Designing a minibinder against a cyanobacterial GAF domain protein

The target, a GAF domain-containing protein from Cyanophyceae: MICFDQLIATLMQVMIENAGAETGALVLLEDNQLTVVAQCSGSRQCDLKKLAVADCATIPFSIIHSVEYTQETLALDDAVSESSFSTDPYIQHHQTRSLLCMPILKQNQLIGILYLENNLSTGVFTSDRLQVLKLLMTQAAISLENARSYEHLKD

The starting binder, 93 residues long: NIREYLEELLEELMEEFLDEDVLEEVKSDDAKDFMREMIDVFEENKDDPEKLLEKFQELGNEHAEKNPIITAILIIIVTAAVYRAYKSLANKQ

Here is the predicted structure of the unmutated complex.
């Protein structure tokens, strides 16, 4: 018995490992609302409890909101040093270094947002890694939509 | 032999990322056939990565009808393995 949560966990583990991230979160658009569906500290420790983005203390809301609005990938080499986001309470509190936030798009429609973070080093999310992650996310967007539709139709 | 290399990578990635119950599901004949078809598509299209990914999508849609979650998991794993195979090929040349 394999469920949608196992797909989410596998996706996050693969993305964290291939990006060189320390932590990550997956946000999905459900009923026109962004919901955090995974929060992962390392590749094997994912909390799949759902909560609203505004209630989630483990992600920088300003980063999520920016990507929701622009629908463009945002990569910061040293987030606490970026004037546009340095006042975000999460970024100030955690002194966030490298972050990557990517929209998950299907046919130019936003279906979710991926957030990845590494506070051990700056500049972790290089252009070569972004290229790989974009390929993985393109496949993931299609797979997530197909799997989510199947779960809703099952029984 | 790039095919054998990709097959070894797939086994390594599945053991690394998949829980035991998912591992049992991907050992089925249907899942093995799907992975073999994806490897065939890789060999036929390895010189055009954008076309390769389009072919992966087509194949995934054909196989998703009974178990789209397992199909989705396999597509993610195979895509990661293919990327690592491309990196290995570039390093040898």
């Amino acid at each position: 018995m394999i469920c949608f949560d196992q797909l989410i966990a596998t996706l996050m583990q693969v993305m964290i490992e291939n990006a060189g991230a320390e932590t990550g979160a997956l946000v999905l658009l459900e009923d026109n609302q962004l919901t955090v569906v995974a929060q992962c500290s390392g590749s094997r420790q994912c909390d799949l409890k759902k909560l609203a983005v505004a209630d989630c203390a483990t992600i920088p809301f300003s980063i999520i909101h920016s990507v929701e609005y622009t629908q463009e990938t945002l990569a910061l080499d040293d987030a606490v040093s970026e004037s546009s986001f340095s006042t975000d309470p999460y970024i100030q509190h955690h002194q966030t270094r490298s972050l990557l936030c990517m929209p998950i798009l299907k046919q130019n429609q936003l279906i979710g947002i991926l957030y990845l973070e590494n506070n051990l080093s700056t500049g972790v999310f290089t252009s070569d890694r972004l290229q790989v992650l974009k390929l993985l996310m393109t496949q993931a967007a299609i797979s997530l939509e197909n799997a989510r539709s199947y779960e809703h139709l099952k029984d | 032999n790039i095919r054998e290399y990709l097959e070894e990578l797939l086994e390594e990635l599945m053991e690394e990322f998949l829980d035991e119950d998912v591992l049992e599901e991907v050992k089925s004949d249907d899942a093995k056939d799907f992975m073999r078809e994806m490897i065939d598509v890789f060999e036929e299209n390895k010189d055009d990565p954008e076309k390769l990914l389009e072919k992966f999508q087509e194949l995934g849609n054909e196989h998703a009808e009974k178990n789209p979650i397992i199909t989705a998991i396999l597509i993610i794993i195979v895509t990661a393995a293919v990327y690592r195979a491309y990196k290995s090929l570039a390093n040898k040349q």

The site is mostly helical. One side is the target's N-terminal tail and the helix that follows it, with I2, L7, L11 and V14 among polar residues such as Q6 and E17. The other is the target helix running past V132, L135, L136 and Q139 to Y150. The binder lays its helix 5 along both, while helices 1 and 2 meet the N-terminal side and helix 4 meets the other.

All the structures and binding outcomes here come from computation, and none has been measured. Each design makes one or two replacements in the parent sequence, meaning the best design up to that point. Replacements are always in the binder.

1. For the L53M design, the predicted strength of binding grows. In helix 4 of the binder, L53 lies against target L135 and Q139, with a backbone hydrogen bond to Q139. Methionine keeps only the packing on Q139. Elsewhere, binder I69 reaches target F4, and binder D21 slips from target I2 and Q6. A flexible, unbranched side chain may let the helices settle differently, but the contacts do not clearly explain the gain. L53M enters the parent sequence.

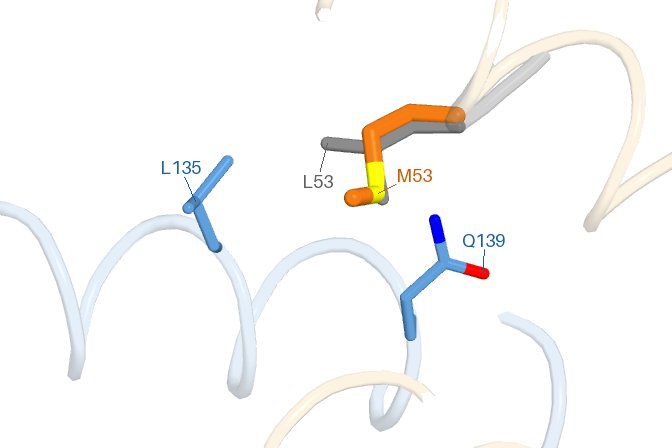
L53M beside target L135 and Q139, with the old side chain in gray, the new one in orange and the target's residues in blue. In every panel, a dashed line is a polar contact in that particular model; a bond that most other predictions lack is treated as absent in the text.

2. Grafting N61I and T79F onto the parent sequence greatly loosens its predicted grip on the target. Binder N61, in helix 4, hydrogen bonds to target N146, and T79, in helix 5, nestles against target L135, L136 and Q139. The new design has no reliable docked structure from which to read contacts. Isoleucine cannot make the side-chain hydrogen bond, and phenylalanine may be too big for the threonine's space. Either could be responsible, and neither is kept.

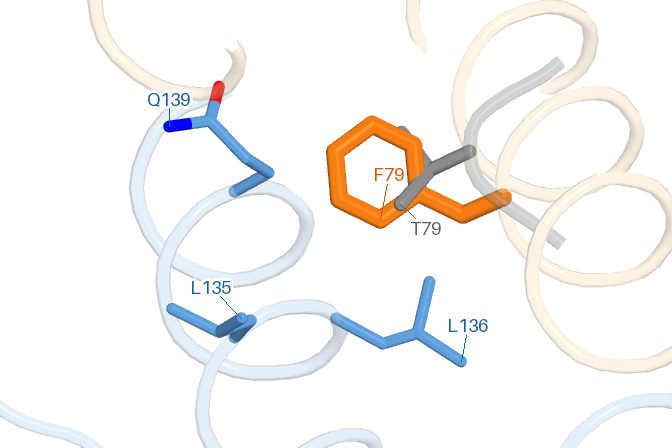
T79F with target L135, L136 and Q139.

3. Next to the parent sequence, the design with I69L and A72V is predicted to bind far worse. Both positions are in binder helix 5, where I69 touches target I2, C3, F4 and E151, and A72 sits against target L7 and S143. After the replacements, the binder cannot be placed with any certainty. Both preserve hydrophobic character, so shape is the likelier problem: leucine moves a branch point, and valine adds bulk where the helices may have little clearance. The parent sequence stays.

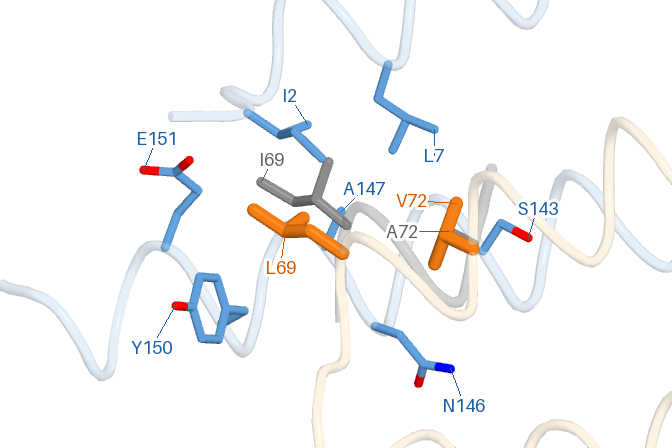
I69L and A72V among target I2, L7, S143, A147, Y150 and E151.

4. The pair E25N and I73E is expected to weaken the complex severely. Binder E25, in helix 2, rests on target I2, and I73, in helix 5, on target L7. Again no dependable binding arrangement emerges. Putting a carboxylate against a leucine is usually costly, since it gives up water without finding a partner. That makes I73E a plausible cause, although the shorter asparagine may also lose its reach to target I2. Both are dropped.

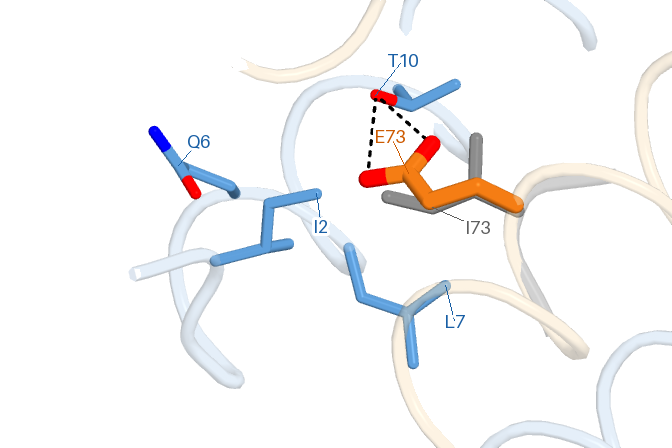
I73E near target I2, Q6, L7 and T10.

5. Relative to the parent sequence, L18G with Q57N is predicted to bind much worse. Binder L18 lies in a loop and only grazes target T10, while Q57, in helix 4, leans on target I142. The modelled complex is too uncertain to show what the new residues do. Glycine removes a hydrophobic side chain and frees the backbone, which could unsettle the binder's own fold, and asparagine may fall short of target I142. The design is set aside.

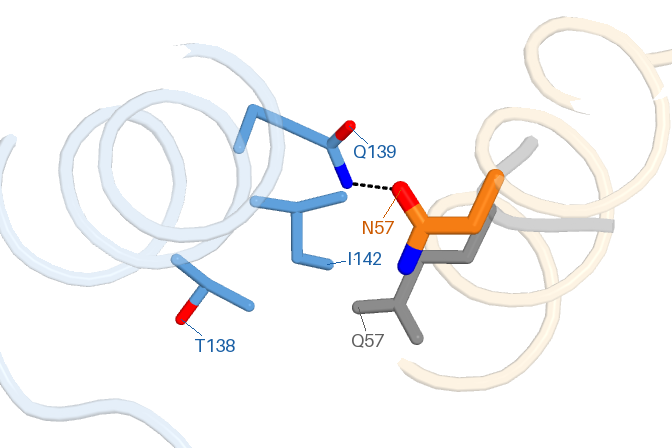
Q57N with target T138, Q139 and I142.

6. For the design with E16K and Y83I, the computed strength of binding rises. Binder E16, in helix 1, holds a negative charge close to target E17. Lysine turns that repulsion into a salt bridge and keeps the backbone hydrogen bond to target R44, which binder F17 now also bonds to through its backbone. In helix 5, Y83 packs only on target V132, whereas isoleucine also engages L135 and L136. Matching charge and fitting an aliphatic patch are both credible benefits, though their shares cannot be separated. Both join the parent sequence.

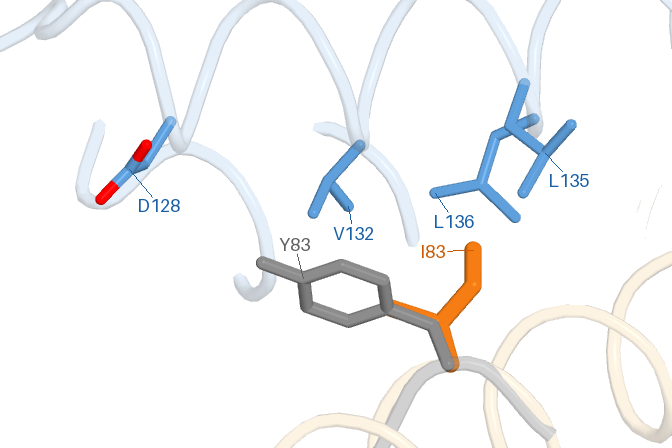
Y83I with target D128, V132, L135 and L136.

7. Introducing D21I and P68F is predicted to loosen the binder's grip considerably. Binder D21, in helix 2, has only glancing contact with target I2 and Q6, and isoleucine packs on I2. At position 68, phenylalanine meets target Y150 just as proline does. The one bond lost runs from the backbone of binder F17 to target R44, which hardly accounts for so large a drop. Proline may be shaping the start of helix 5, or position 21 may need a polar group. Neither replacement is retained.

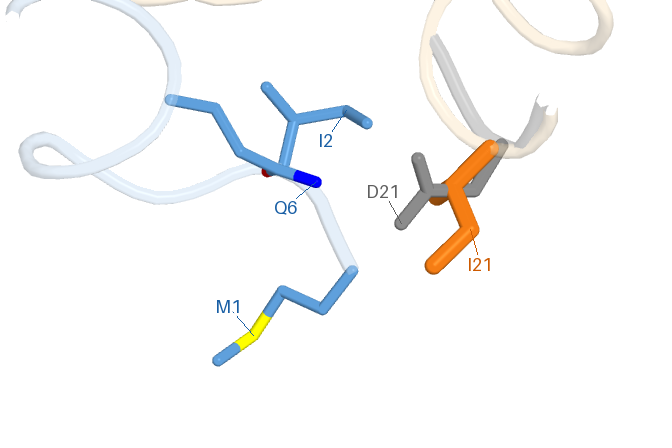
D21I beside target M1, I2 and Q6.

8. Compared with the parent sequence, the design with D21E and A80L is predicted to bind better. Glutamate is one methylene longer than aspartate, and at binder position 21 it packs on target M1 and I2 while hydrogen bonding to Q6 and the M1 backbone. In helix 5, A80 only skims target V14, N18 and L136. Leucine rests against N18, and binder R84 gains a hydrogen bond to that residue too. Added reach at these two spots seems to outweigh the loss of the binder's hydrogen bonds to target R44 and N146. The pair is carried forward.

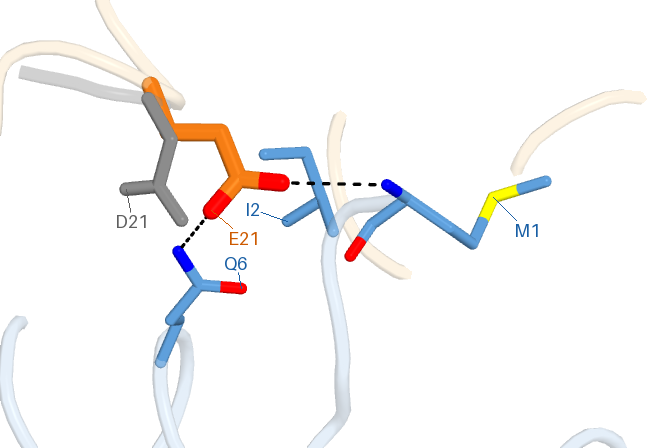
D21E with target M1, I2 and Q6.

9. Together, E21L and I69M are expected to leave the complex much weaker. Leucine at binder position 21 gives up the glutamate's hydrogen bonds and packing, and merely brushes target Q6. Methionine at 69 keeps target I2, C3, F4 and A147 but loses Y150. The backbone of binder K16 regains its bond to target R44, evidently without compensating. Both designs with a hydrophobic residue at 21 fare badly, as do both that replace I69, but each includes a second change. The parent sequence stands.

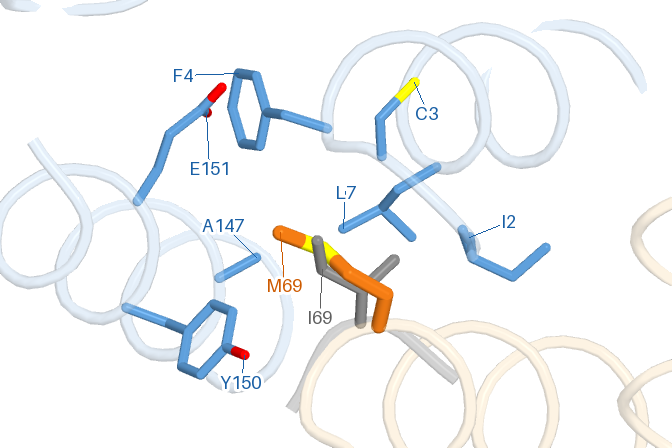
I69M among target I2, C3, F4, L7, A147 and Y150.

10. Relative to the parent sequence, F17S with D19E is predicted to bind worse. The ring of binder F17, in helix 1, covers target Q13, V14 and E17, a surface that serine scarcely reaches. Binder D19, in the following loop, hydrogen bonds to target Q6, and glutamate loses that bond, so extra length is no general remedy. Binder K16 also gives up its salt bridge to target E17 while recovering the backbone bond to R44. These losses plausibly explain the decline, and the design is discarded.

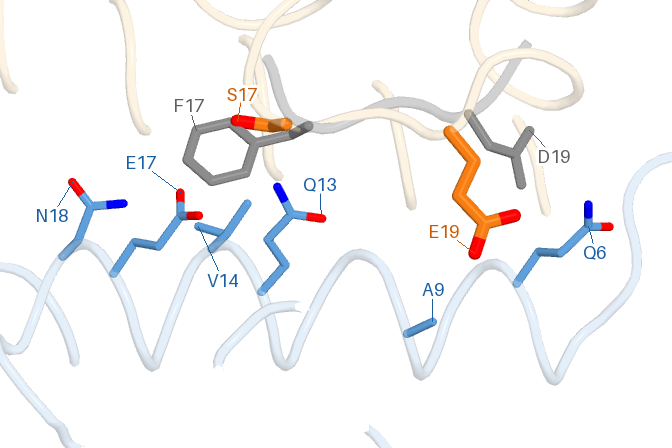
F17S and D19E near target Q6, Q13, V14, E17 and N18.

11. With F56M and Q57I, the predicted strength of binding stays about the same. At binder position 56, in helix 4, both phenylalanine and methionine only graze target Q139. Q57 is by now only loosely in touch with the target, and isoleucine packs more closely on Q139 and I142. Meanwhile binder I76 loses target A140, so the changes may simply cancel. The parent sequence is unchanged.

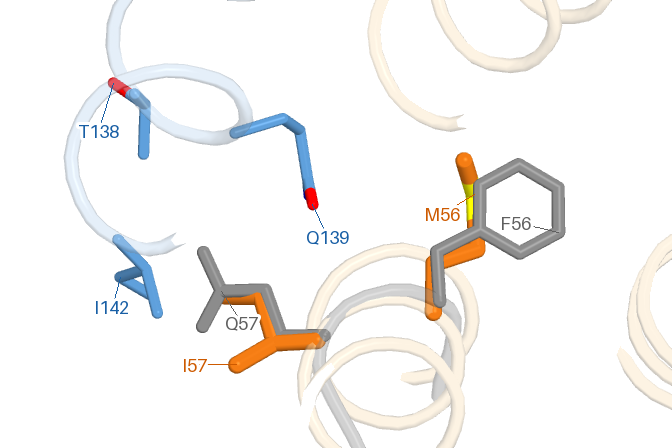
Q57I and F56M with target T138, Q139 and I142.

12. Grafting I73F and I76W onto the parent sequence sharply loosens its modelled grip. In binder helix 5, phenylalanine at 73 spreads from target L7 to Q6 and T10. Tryptophan at 76 keeps target L11 and A140, loses V14, and adds L7, Q139 and S143, with a hydrogen bond to S143. Binder E21 gains a bond to the backbone of target I2, but binder I69 loses its packing on that residue. Despite touching more of the target, the rings may be too bulky for the central helix to seat properly. Both isoleucines stay.

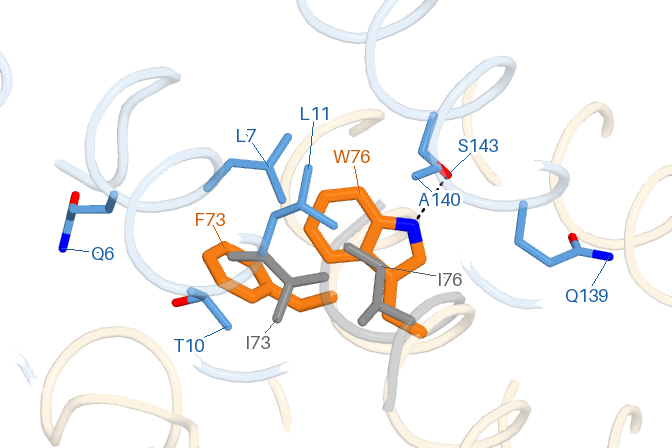
I76W and I73F among target Q6, L7, T10, L11, Q139, A140 and S143.

13. Next to the parent sequence, the M53H design is predicted to bind about equally well. Histidine trades the methionine's packing on target Q139 for packing on L135 and a backbone hydrogen bond to Q139. Binder K16 and N61 recover their bonds to target R44 and N146, while binder I75 loses Q139. Position 53 appears to tolerate a polar ring, but with no clear gain, methionine remains.

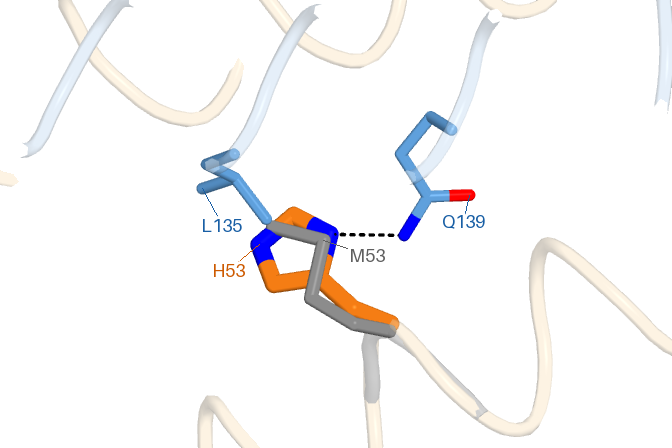
M53H beside target L135 and Q139.

14. M53I is expected to weaken the complex. Isoleucine packs on target L135 but no longer engages Q139, and the backbone of binder K16 bonds to target R44. Leucine, methionine and histidine at this position all contact Q139 in some way, so losing it may be the cost of a side chain that branches close to the backbone. The replacement is not adopted.

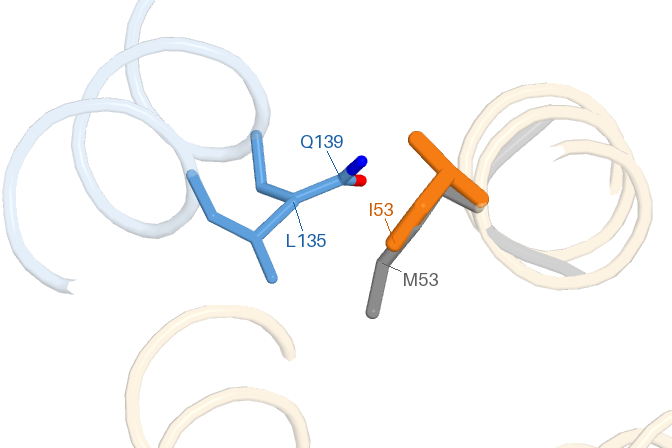
M53I beside target L135 and Q139.

15. Relative to the parent sequence, I77N with I83V is expected to bind less well. Both are in binder helix 5. Position 77 is marginal to the interface, with isoleucine brushing target V14 and asparagine brushing T10. Valine at 83 keeps target V132 and L135 but falls short of L136. The lost packing could explain the result, as could asparagine's poorer fit to a helix. Neither goes forward.

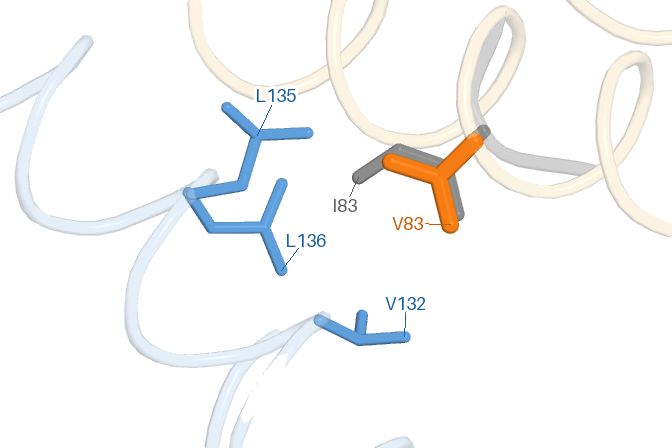
I83V with target V132, L135 and L136.

16. For the design with F17Y and M53W, the predicted strength of binding grows. Tyrosine at binder position 17 preserves the ring's packing on target Q13, V14 and E17, and adds hydrogen bonds to E17 and N18. Tryptophan at 53 spans target L135 and Q139, where methionine packs only on Q139. Binder K16 also regains its backbone bond to target R44. Each replacement adds to an existing contact, so either or both may be responsible. Both are kept.

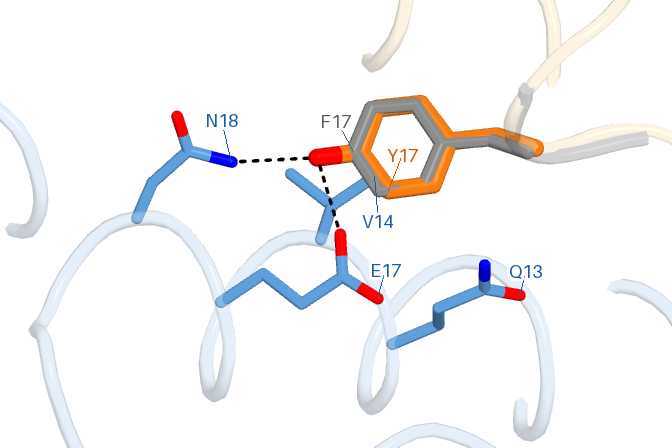
F17Y with target Q13, V14, E17 and N18.

Design 16 is the best overall. It carries E16K, F17Y, D21E, L53W, A80L and Y83I, has a confidently modelled interface, and is predicted to bind far better than the starting binder.

The final sequence: NIREYLEELLEELMEKYLDEEVLEEVKSDDAKDFMREMIDVFEENKDDPEKLWEKFQELGNEHAEKNPIITAILIIIVTLAVIRAYKSLANKQ

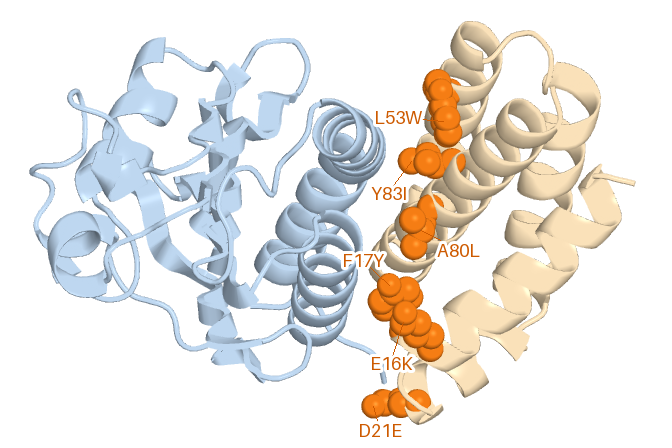
The whole final complex, with the target in pale blue, the binder in pale orange and the side chains that differ from the start as orange spheres.

The predictions favor a binder whose helix 5 carries the interface with compact, mostly aliphatic side chains. Binder I69 and I70 meet the target's N-terminal tail, A72 and I73 meet target L7, I76 covers target L11, V14 and A140, and I75 and T79 meet target Q139. At the ends of this stretch, binder P68 rests on target Y150, L80 on target N18, and I83 on target V132, L135 and L136.

Around that core, the predictions favor side chains matched to their neighbors: lysine at binder position 16 for target E17, tyrosine at 17 for both packing and hydrogen bonding, aspartate at 19 for target Q6, and glutamate at 21 to reach the target's N terminus. Position 53 suits a side chain that engages target Q139, such as methionine, histidine or tryptophan.

They disfavor isoleucine at binder position 53, hydrophobic residues at 21, shorter side chains at 17 and 83, charge at 73, reshaping 68 or 69, and added bulk at 72, 73, 76 or 79. Apart from position 53, this evidence comes from paired replacements, so the overall pattern is firmer than the verdict on any one residue.